A glutamate on a strand, right beside a loop proline, sits among the leucines, arginines and aromatic rings of this site. The target is a bacterial DUF4440 domain-containing protein, and the binder is a nanobody. All structures and binding outcomes here were computed, and none was measured in an assay.

Target: MIAHSPEHAVELLDRAFNERDIDTVMSFYEDTAVVVTEPGKAVCGRAQLLEFFERAMKSGASATQLKSRVFEADGIALFLSRWTLEYKESNGEVATRQLVATTVFRKQPGGGWKVLIDNSLGPLVLDA

Starting nanobody: EVQLVESGGGLVQAGGSLRLSCVASGITHDLFYMAWYRQPPGNERDWVATIFGDDTDYADSVKGRFTVSRDNAKNTLYLQMNSLEPEDTATYYCWDFFELIWGQGTLVTVSS

Predicted structure:
């Protein structure tokens, strides 16, 4: 699956994540990609990323993009977005939280885009 | 209003144990995704342990010594700290991912 722009990559990632398609999600990350999971904590490497995304999918969480801006230079793109995390609690109620993400994409030799740095918490990482 | 209040800190000798509690008030969701951090004197906050769904994860420096757990009926997150070392001295904070809030912290001092 090939993403033609950073915005397209995020659209495909969100769909794959929400459909619990772990293989497609993982295909959008470079082997050396870094994913920020909590303030002051990140994971790197295919095994750790797989483990993280499997946990996130088991949680029942889903993601929806609200608004984004992309800045691109020399095959690198800085993606900023406001997005909604949705989670279903044990009592059946839906909880939602709005977040800001800062994600770095890199253009691949074949013309597609992949994630290099995924910071779905954005500036909240500064609170650690 | 949502608050996280840590307690259980204190002075303990090396080799000793403490159990920290983080009581969440005003929260209407499960304690699904929460973490413990610590801030040693003069340093930034460091990640210690996370509970995320049914899974837990630990910083290398505390693996095998610390255990995170929760009791959703009491809206409380716990950190059991065993085999304490002087380098564990810090103010310990809990963090709730869903509410994006920190507690006020509880001081743990480990003497040699």
């Amino acid at each position: 699956m090939i993403a033609h722009s950073p915005e397209h990559a995020v659209e495909l990632l969100d769909r794959a994540f929400n459909e619990r398609d772990i293989d497609t999600v993982m295909s959008f990350y470079e082997d050396t990609a870094v994913v920020v999971t909590e303030p002051g904590k990140a994971v790197c490497g295919r095994a750790q990323l797989l483990e993280f995304f499997e946990r996130a999918m088991k949680s029942g969480a889903s993601a929806t993009q609200l608004k984004s801006r992309v800045f691109e230079a020399d095959g690198i793109a800085l993606f900023l977005s406001r997005w909604t995390l949705e989670y279903k609690e044990s009592n059946g109620e839906v909880a939602t939280r709005q977040l800001v993400a800062t994600t770095v994409f890199r253009k691949q030799p074949g013309g597609g885009w992949k994630v290099l740095i995924d910071n779905s918490l954005g500036p909240l990482v500064l609170d650690a | 209003e949502v608050q996280l209040v840590e307690s259980g800190g204190g002075l303990v000798q090396a080799g000793g144990s403490l159990r920290l509690s983080c009581v969440a008030s005003g929260i209407t969701h499960d304690l699904f995704y929460m973490a413990w951090y610590r801030q040693p004197p003069g340093n930034e906050r460091d990640w210690v342990a996370t509970i995320f769904g049914d899974d837990t994860d630990y910083a290398d420096s505390v693996k095998g010594r610390f255990t995170v757990s929760r009791d959703n009926a009491k809206n409380t997150l716990y950190l059991q700290m065993n085999s304490l070392e002087p380098e564990d001295t810090a103010t310990y904070y809990c963090w709730d991912f869903f509410e994006l809030i920190w507690g006020q912290g509880t001081l743990v001092t480990v003497s040699s």

Numbering runs sequentially along each chain and follows no antibody scheme. Each mutant was made from the working design, the best so far, and compared with it.

## Mutant 1: positions 32 and 33

In CDR1, phenylalanine 32 to leucine was paired with tyrosine 33 to leucine. Phe32 had rested on target Ser59, while Tyr33 had hydrogen-bonded to target Glu38 and the Thr37 backbone. Predicted binding was essentially unchanged, so the starting design stayed. Leu32 touched target Ser59 and Tyr87, and Leu33 made no lasting contact. Either the tyrosine's bonds were worth little or the changes offset each other.

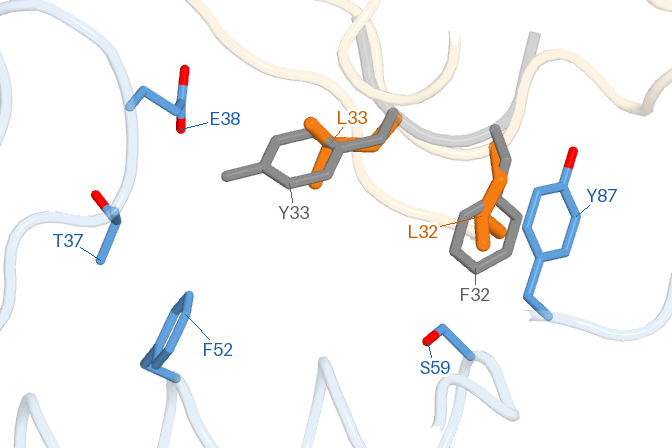
Phenylalanine 32 and tyrosine 33 to leucine near target Thr37, Glu38, Ser59 and Tyr87, with old side chains gray, new ones orange and target residues blue. Only one of the repeated predictions is pictured each time, with dashes for its possible hydrogen bonds; the text follows the consensus of the predictions, so the two can differ.

## Mutant 2: positions 95 and 97

The CDR3 changes were tryptophan 95 to isoleucine and phenylalanine 97 to methionine. Trp95 had lain against target Glu38 and Pro39, and Phe97 against target Leu85. The pair was predicted to be strongly deleterious. Ile95 lost touch with the target, Met97 took over the Glu38 and Pro39 contacts, and binder Tyr33 let go of Glu38. A flexible methionine was probably a poor substitute for a broad ring.

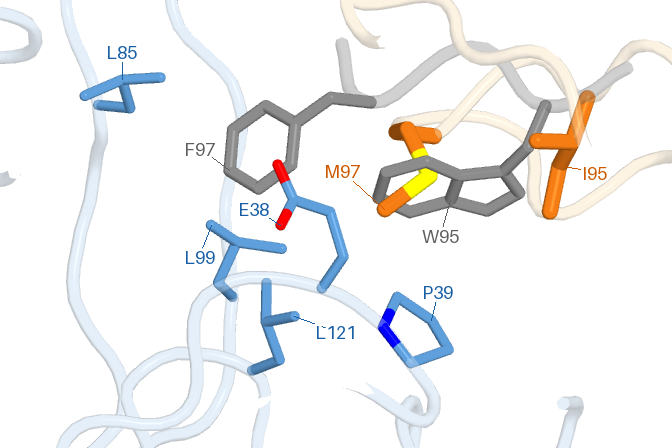
Tryptophan 95 to isoleucine and phenylalanine 97 to methionine, with target Glu38, Pro39 and Leu85.

## Mutant 3: positions 52 and 98

This mutant combined phenylalanine 52 to tyrosine in CDR2 with phenylalanine 98 to arginine in CDR3. The first ring had touched the target's helical Arg55 and Ala56, and residue 98 had made a backbone hydrogen bond to target Arg97. It underperformed in silico. Tyr52 bonded to the Arg55 and Ala56 backbone, but Arg98, now against target Tyr87, lost its bond, and binder Leu100 left Arg97. A positive charge near that arginine may have been unwelcome.

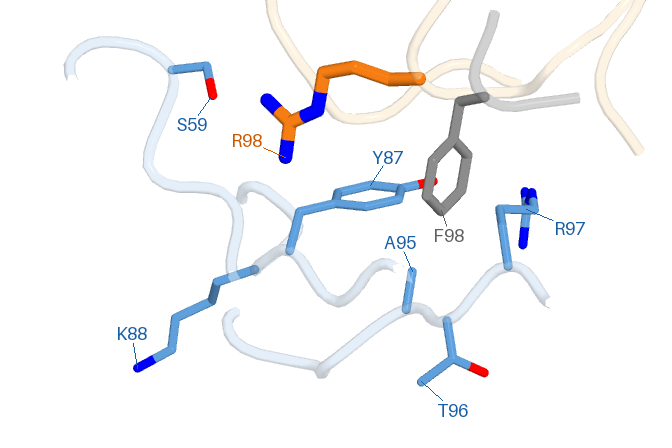
Phenylalanine 98 to arginine, with target Ser59, Tyr87 and Arg97.

## Mutant 4: positions 33 and 52

Tyrosine 33 to tryptophan came with phenylalanine 52 to isoleucine. The old residues had contacted target Thr37 and Glu38, and target Arg55 and Ala56, respectively. Predicted binding improved, and this became the working design. Trp33 settled against the target helix at Phe52, Ala56 and Ser59, while Ile52 kept only Arg55. The larger indole plausibly buried more surface, perhaps using room freed by the isoleucine.

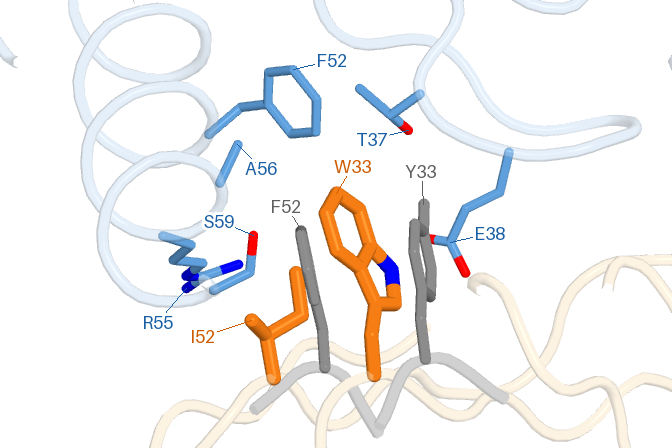
Tyrosine 33 to tryptophan and phenylalanine 52 to isoleucine, with target Glu38, Phe52, Arg55, Ala56 and Ser59.

## Mutant 5: position 98

Phenylalanine 98 to leucine replaced a ring that now lay on target Tyr87 and whose backbone bonded to target Arg97. The change was expected to hurt. Leu98 still touched Tyr87, but the bond disappeared. A flat ring probably suited the tyrosine's surface better than a branched chain did.

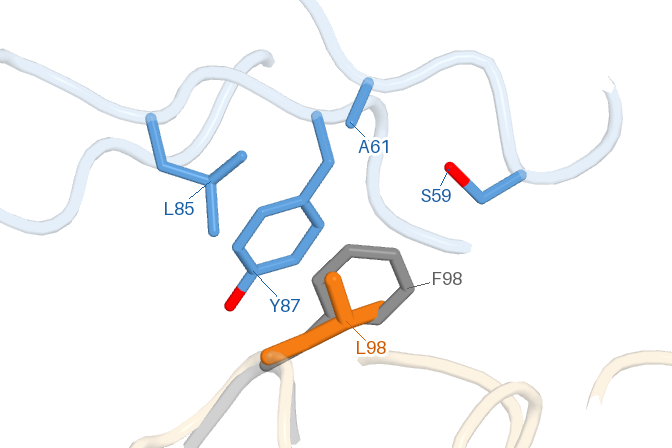
Phenylalanine 98 to leucine, with target Ala61, Leu85 and Tyr87.

## Mutant 6: positions 28 and 97

Threonine 28 to serine in CDR1 accompanied phenylalanine 97 to leucine. Thr28 had hydrogen-bonded to target Glu89 and, through its backbone, to Ser90; Phe97 had touched target Leu85. Predicted binding was reduced. Ser28 only grazed Glu89, and binder Asp30 came close to that like charge. Leu97 kept Leu85. A looser CDR1 or the smaller residue at 97 could have been responsible.

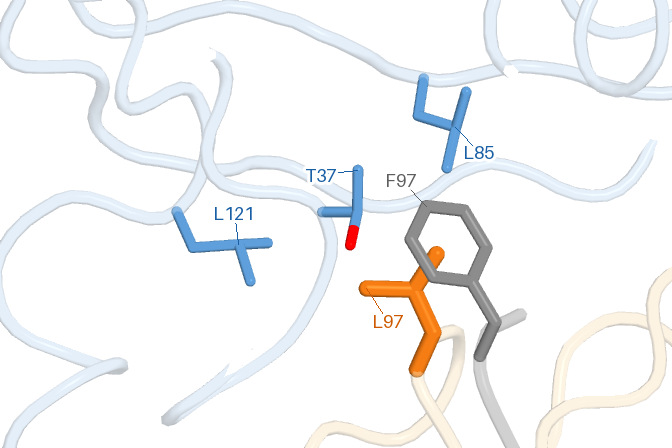
Phenylalanine 97 to leucine, with target Thr37, Leu85 and Leu121.

## Mutant 7: positions 95 and 100

Here CDR3 received tryptophan 95 to phenylalanine and leucine 100 to threonine. Trp95 had covered target Glu38 and Pro39, and Leu100 had nestled against target Arg97, Leu99 and Leu124. The mutant underperformed badly in silico. Both new residues touched only Leu124, and several CDR1 contacts were lost. Shrinking both side chains likely left too much nonpolar surface uncovered.

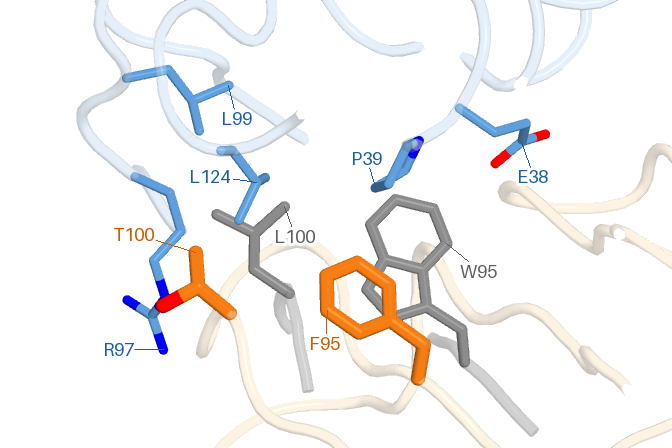
Tryptophan 95 to phenylalanine and leucine 100 to threonine, with target Glu38, Pro39, Arg97, Leu99 and Leu124.

## Mutant 8: position 100

Leucine 100 to arginine was tried alone, at the spot bordered by target Arg97, Leu99 and Leu124. Predicted binding fell sharply. The nanobody shifted on the target, and Arg100 retained only Leu124. Two leucines and an arginine presumably made a poor home for a long, positively charged side chain.

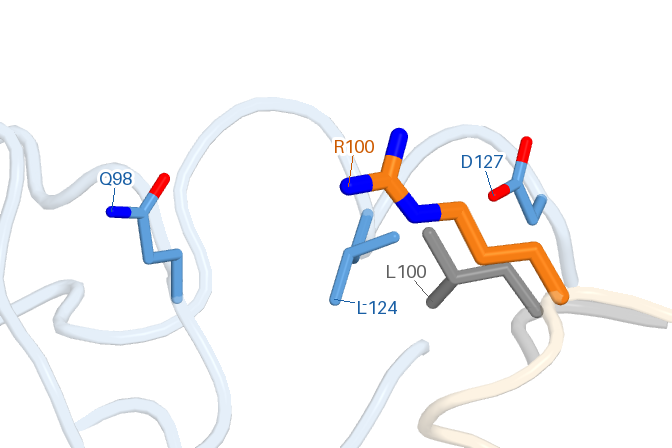
Leucine 100 to arginine, with the old binder laid onto the new pose and target Gln98, Leu124 and Asp127.

## Mutant 9: positions 28 and 56

Threonine 28 to valine was combined with threonine 56 to lysine in CDR2. Thr28 had bonded to target Glu89 and Ser90, whereas Thr56 had only brushed target Arg55. The pair was predicted to be neutral and was not kept. Val28 preserved a backbone bond to Ser90, and Lys56 found no regular partner. The hydroxyl at 28 therefore looked dispensable.

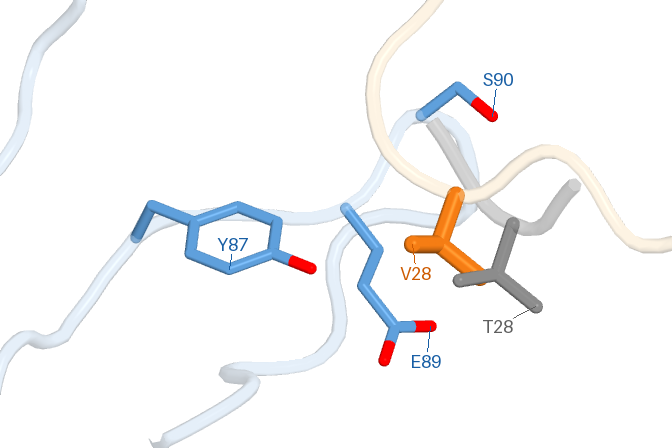
Threonine 28 to valine, with target Tyr87, Glu89 and Ser90.

## Mutant 10: positions 50 and 52

CDR2 took threonine 50 to asparagine and isoleucine 52 to glutamine. Thr50 had hydrogen-bonded to target Glu38, and Ile52 had leaned on target Arg55. Predicted binding was about the same, and the working design stood. Both amides reproduced the old contacts. Binder Trp33 and Trp47 gained bonds to Glu38, but Trp33 left target Ala56 and Ser59, so gains and losses may have cancelled.

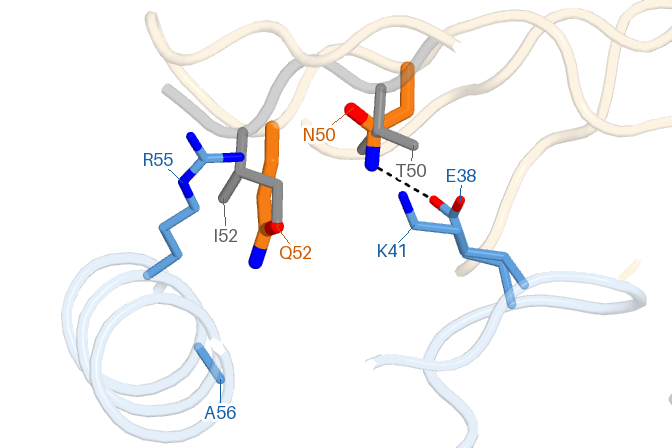
Threonine 50 to asparagine and isoleucine 52 to glutamine, with target Glu38, Lys41 and Arg55.

## Mutant 11: position 33

Tryptophan 33 to tyrosine restored the original residue where the indole had touched target Phe52, Ala56 and Ser59. The reversal was predicted to be deleterious. Tyr33 returned to target Thr37 and Glu38, abandoning the helix. This isolated the tryptophan's value alongside binder Ile52, and suggested that covering the helix mattered more than bonding to Thr37.

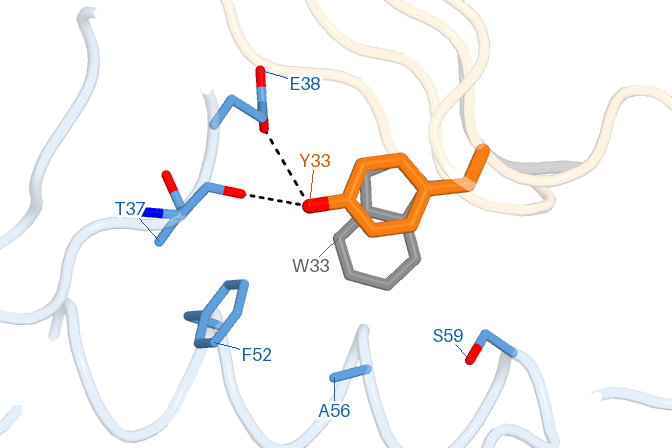
Tryptophan 33 to tyrosine, with target Thr37, Glu38, Phe52, Ala56 and Ser59.

## Mutant 12: position 95

Tryptophan 95 to glutamine removed the ring lying over target Glu38 and Pro39. This single change was expected to hurt severely. Gln95 held no stable contact, and the binding pose moved. Like isoleucine and phenylalanine before it, glutamine failed to reach those residues, which pointed to a need for the indole's full size.

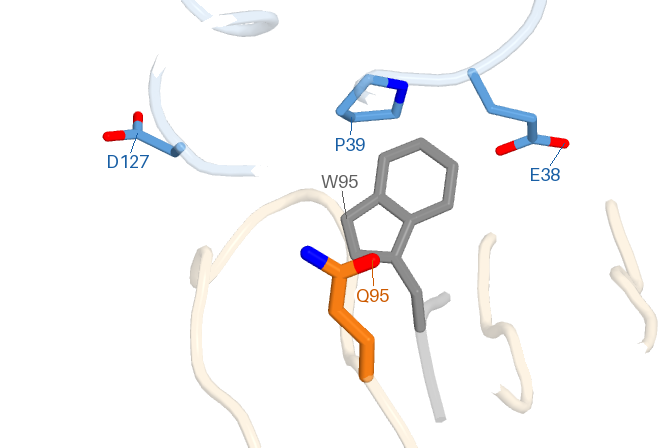
Tryptophan 95 to glutamine, with target Glu38, Pro39 and Asp127.

## Mutant 13: positions 32 and 98

Phenylalanine 32 to leucine was joined by phenylalanine 98 to tyrosine. Phe32 had touched target Lys58 and Ser59, and Phe98 had contacted target Tyr87 and Arg97. Predicted binding barely moved, so neither change was carried forward. Tyr98 kept its predecessor's contacts, added target Ala61 and Leu85, and hydrogen-bonded to Ser59, which Leu32 hardly reached and binder Trp33 left. An aromatic ring at 98 seemed to fit, though the extra contacts brought no net gain.

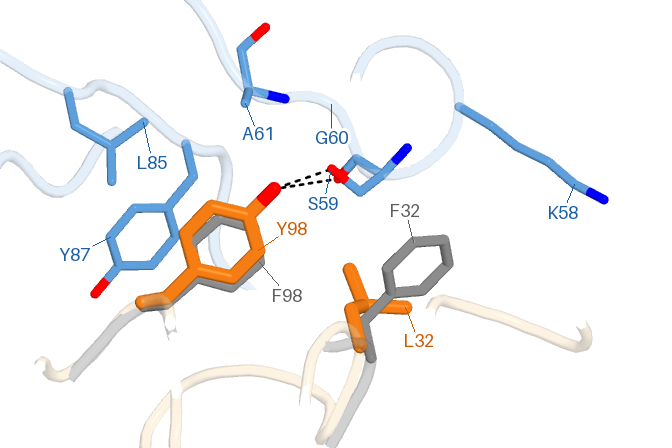
Phenylalanine 32 to leucine and phenylalanine 98 to tyrosine, with target Lys58, Ser59, Ala61, Leu85 and Tyr87.

## Mutant 14: position 50

Threonine 50 to arginine replaced a neutral hydrogen-bonding partner of target Glu38. The mutant outperformed the working design in silico and took its place. Arg50 formed a salt bridge with Glu38 and a hydrogen bond to target Thr37. Pairing the glutamate's charge, which neither threonine nor asparagine could do, apparently outweighed the nearness of target Arg55 and the loss of binder Asp57's salt bridge to target Lys41.

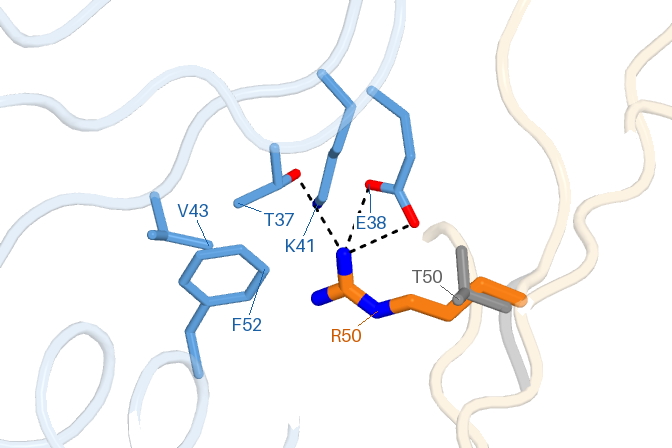
Threonine 50 to arginine, with target Thr37, Glu38 and Lys41.

## Mutant 15: positions 52 and 98

Isoleucine 52 to valine went in with phenylalanine 98 to leucine. Ile52 had rested on target Arg55, and Phe98 had contacted target Leu85, Tyr87 and Arg97. Predicted binding was greatly reduced. Val52 lost Arg55 and merely skimmed target Ser59, while Leu98 lost Leu85 but kept its backbone bond. Leucine had already fared poorly here alone, and the shorter valine may have compounded the loss of the ring.

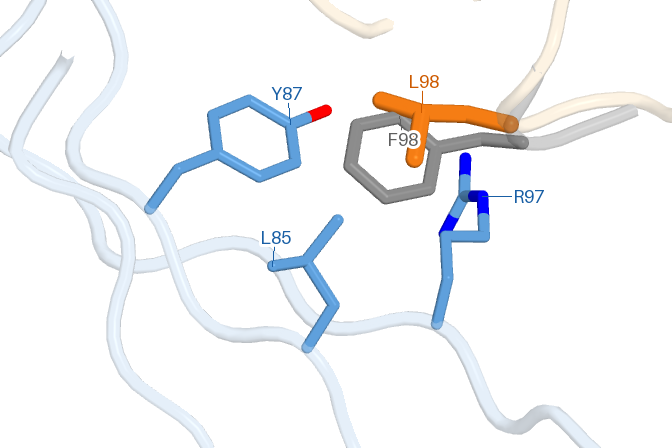
Phenylalanine 98 to leucine, with the old binder laid onto the new pose and target Leu85, Tyr87 and Arg97.

## Mutant 16: positions 29 and 32

In CDR1, histidine 29 to serine was paired with phenylalanine 32 to valine. His29 had touched target Tyr87 and Glu89, and Phe32 target Lys58 and Ser59. The pair was predicted to be beneficial and was kept. Ser29 retained Tyr87 and Val32 retained Ser59, while binder Ile27 and Asp30 gained contacts with target Glu89 and Ser90, respectively. Smaller side chains may have let the loop settle, but the contacts did not clearly explain the gain or credit either change.

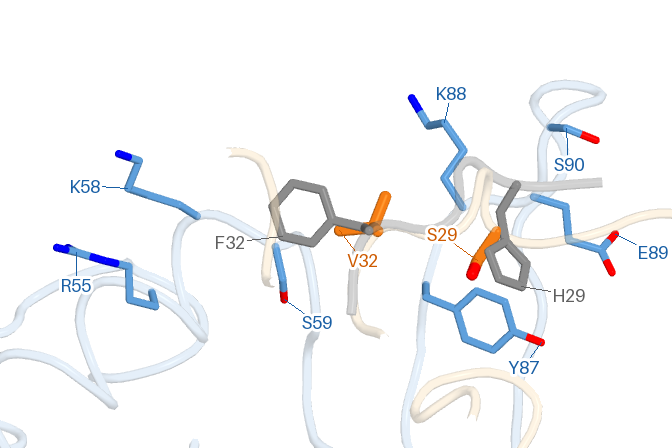
Histidine 29 to serine and phenylalanine 32 to valine, with target Lys58, Ser59, Tyr87, Glu89 and Ser90.

## What the predictions favored

Mutant 16 was the best design overall, with a confidently modelled interface and far better predicted binding than the start. It carried Ser29, Val32, Trp33, Arg50 and Ile52.

Final nanobody: EVQLVESGGGLVQAGGSLRLSCVASGITSDLVWMAWYRQPPGNERDWVARIIGDDTDYADSVKGRFTVSRDNAKNTLYLQMNSLEPEDTATYYCWDFFELIWGQGTLVTVSS

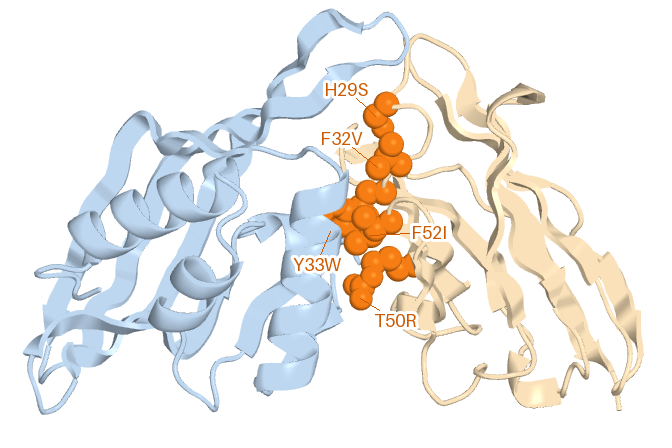
The final complex, with the target pale blue, the binder pale orange and side chains that differ from the start as orange spheres.

The predictions favored a binder built around target Glu38 and Pro39, with tryptophan at 95 covering both and arginine at 50 pairing the charge. Framework Tyr37, Trp47 and Trp102 surrounded this patch but were never varied. Against the target helix, the models preferred tryptophan at 33 and a residue at 52 long enough to reach target Arg55. The target's Leu85, Tyr87, Leu99 and Leu124 were best served by phenylalanine at 97, an aromatic ring at 98 and leucine at 100. Small side chains at 29 and 32 did well together.

The changes to avoid were a smaller residue at 95, loss of the ring at 98, and arginine at 100. Extra hydrogen bonds did not reliably improve predicted binding, least of all when nonpolar packing was given up for them.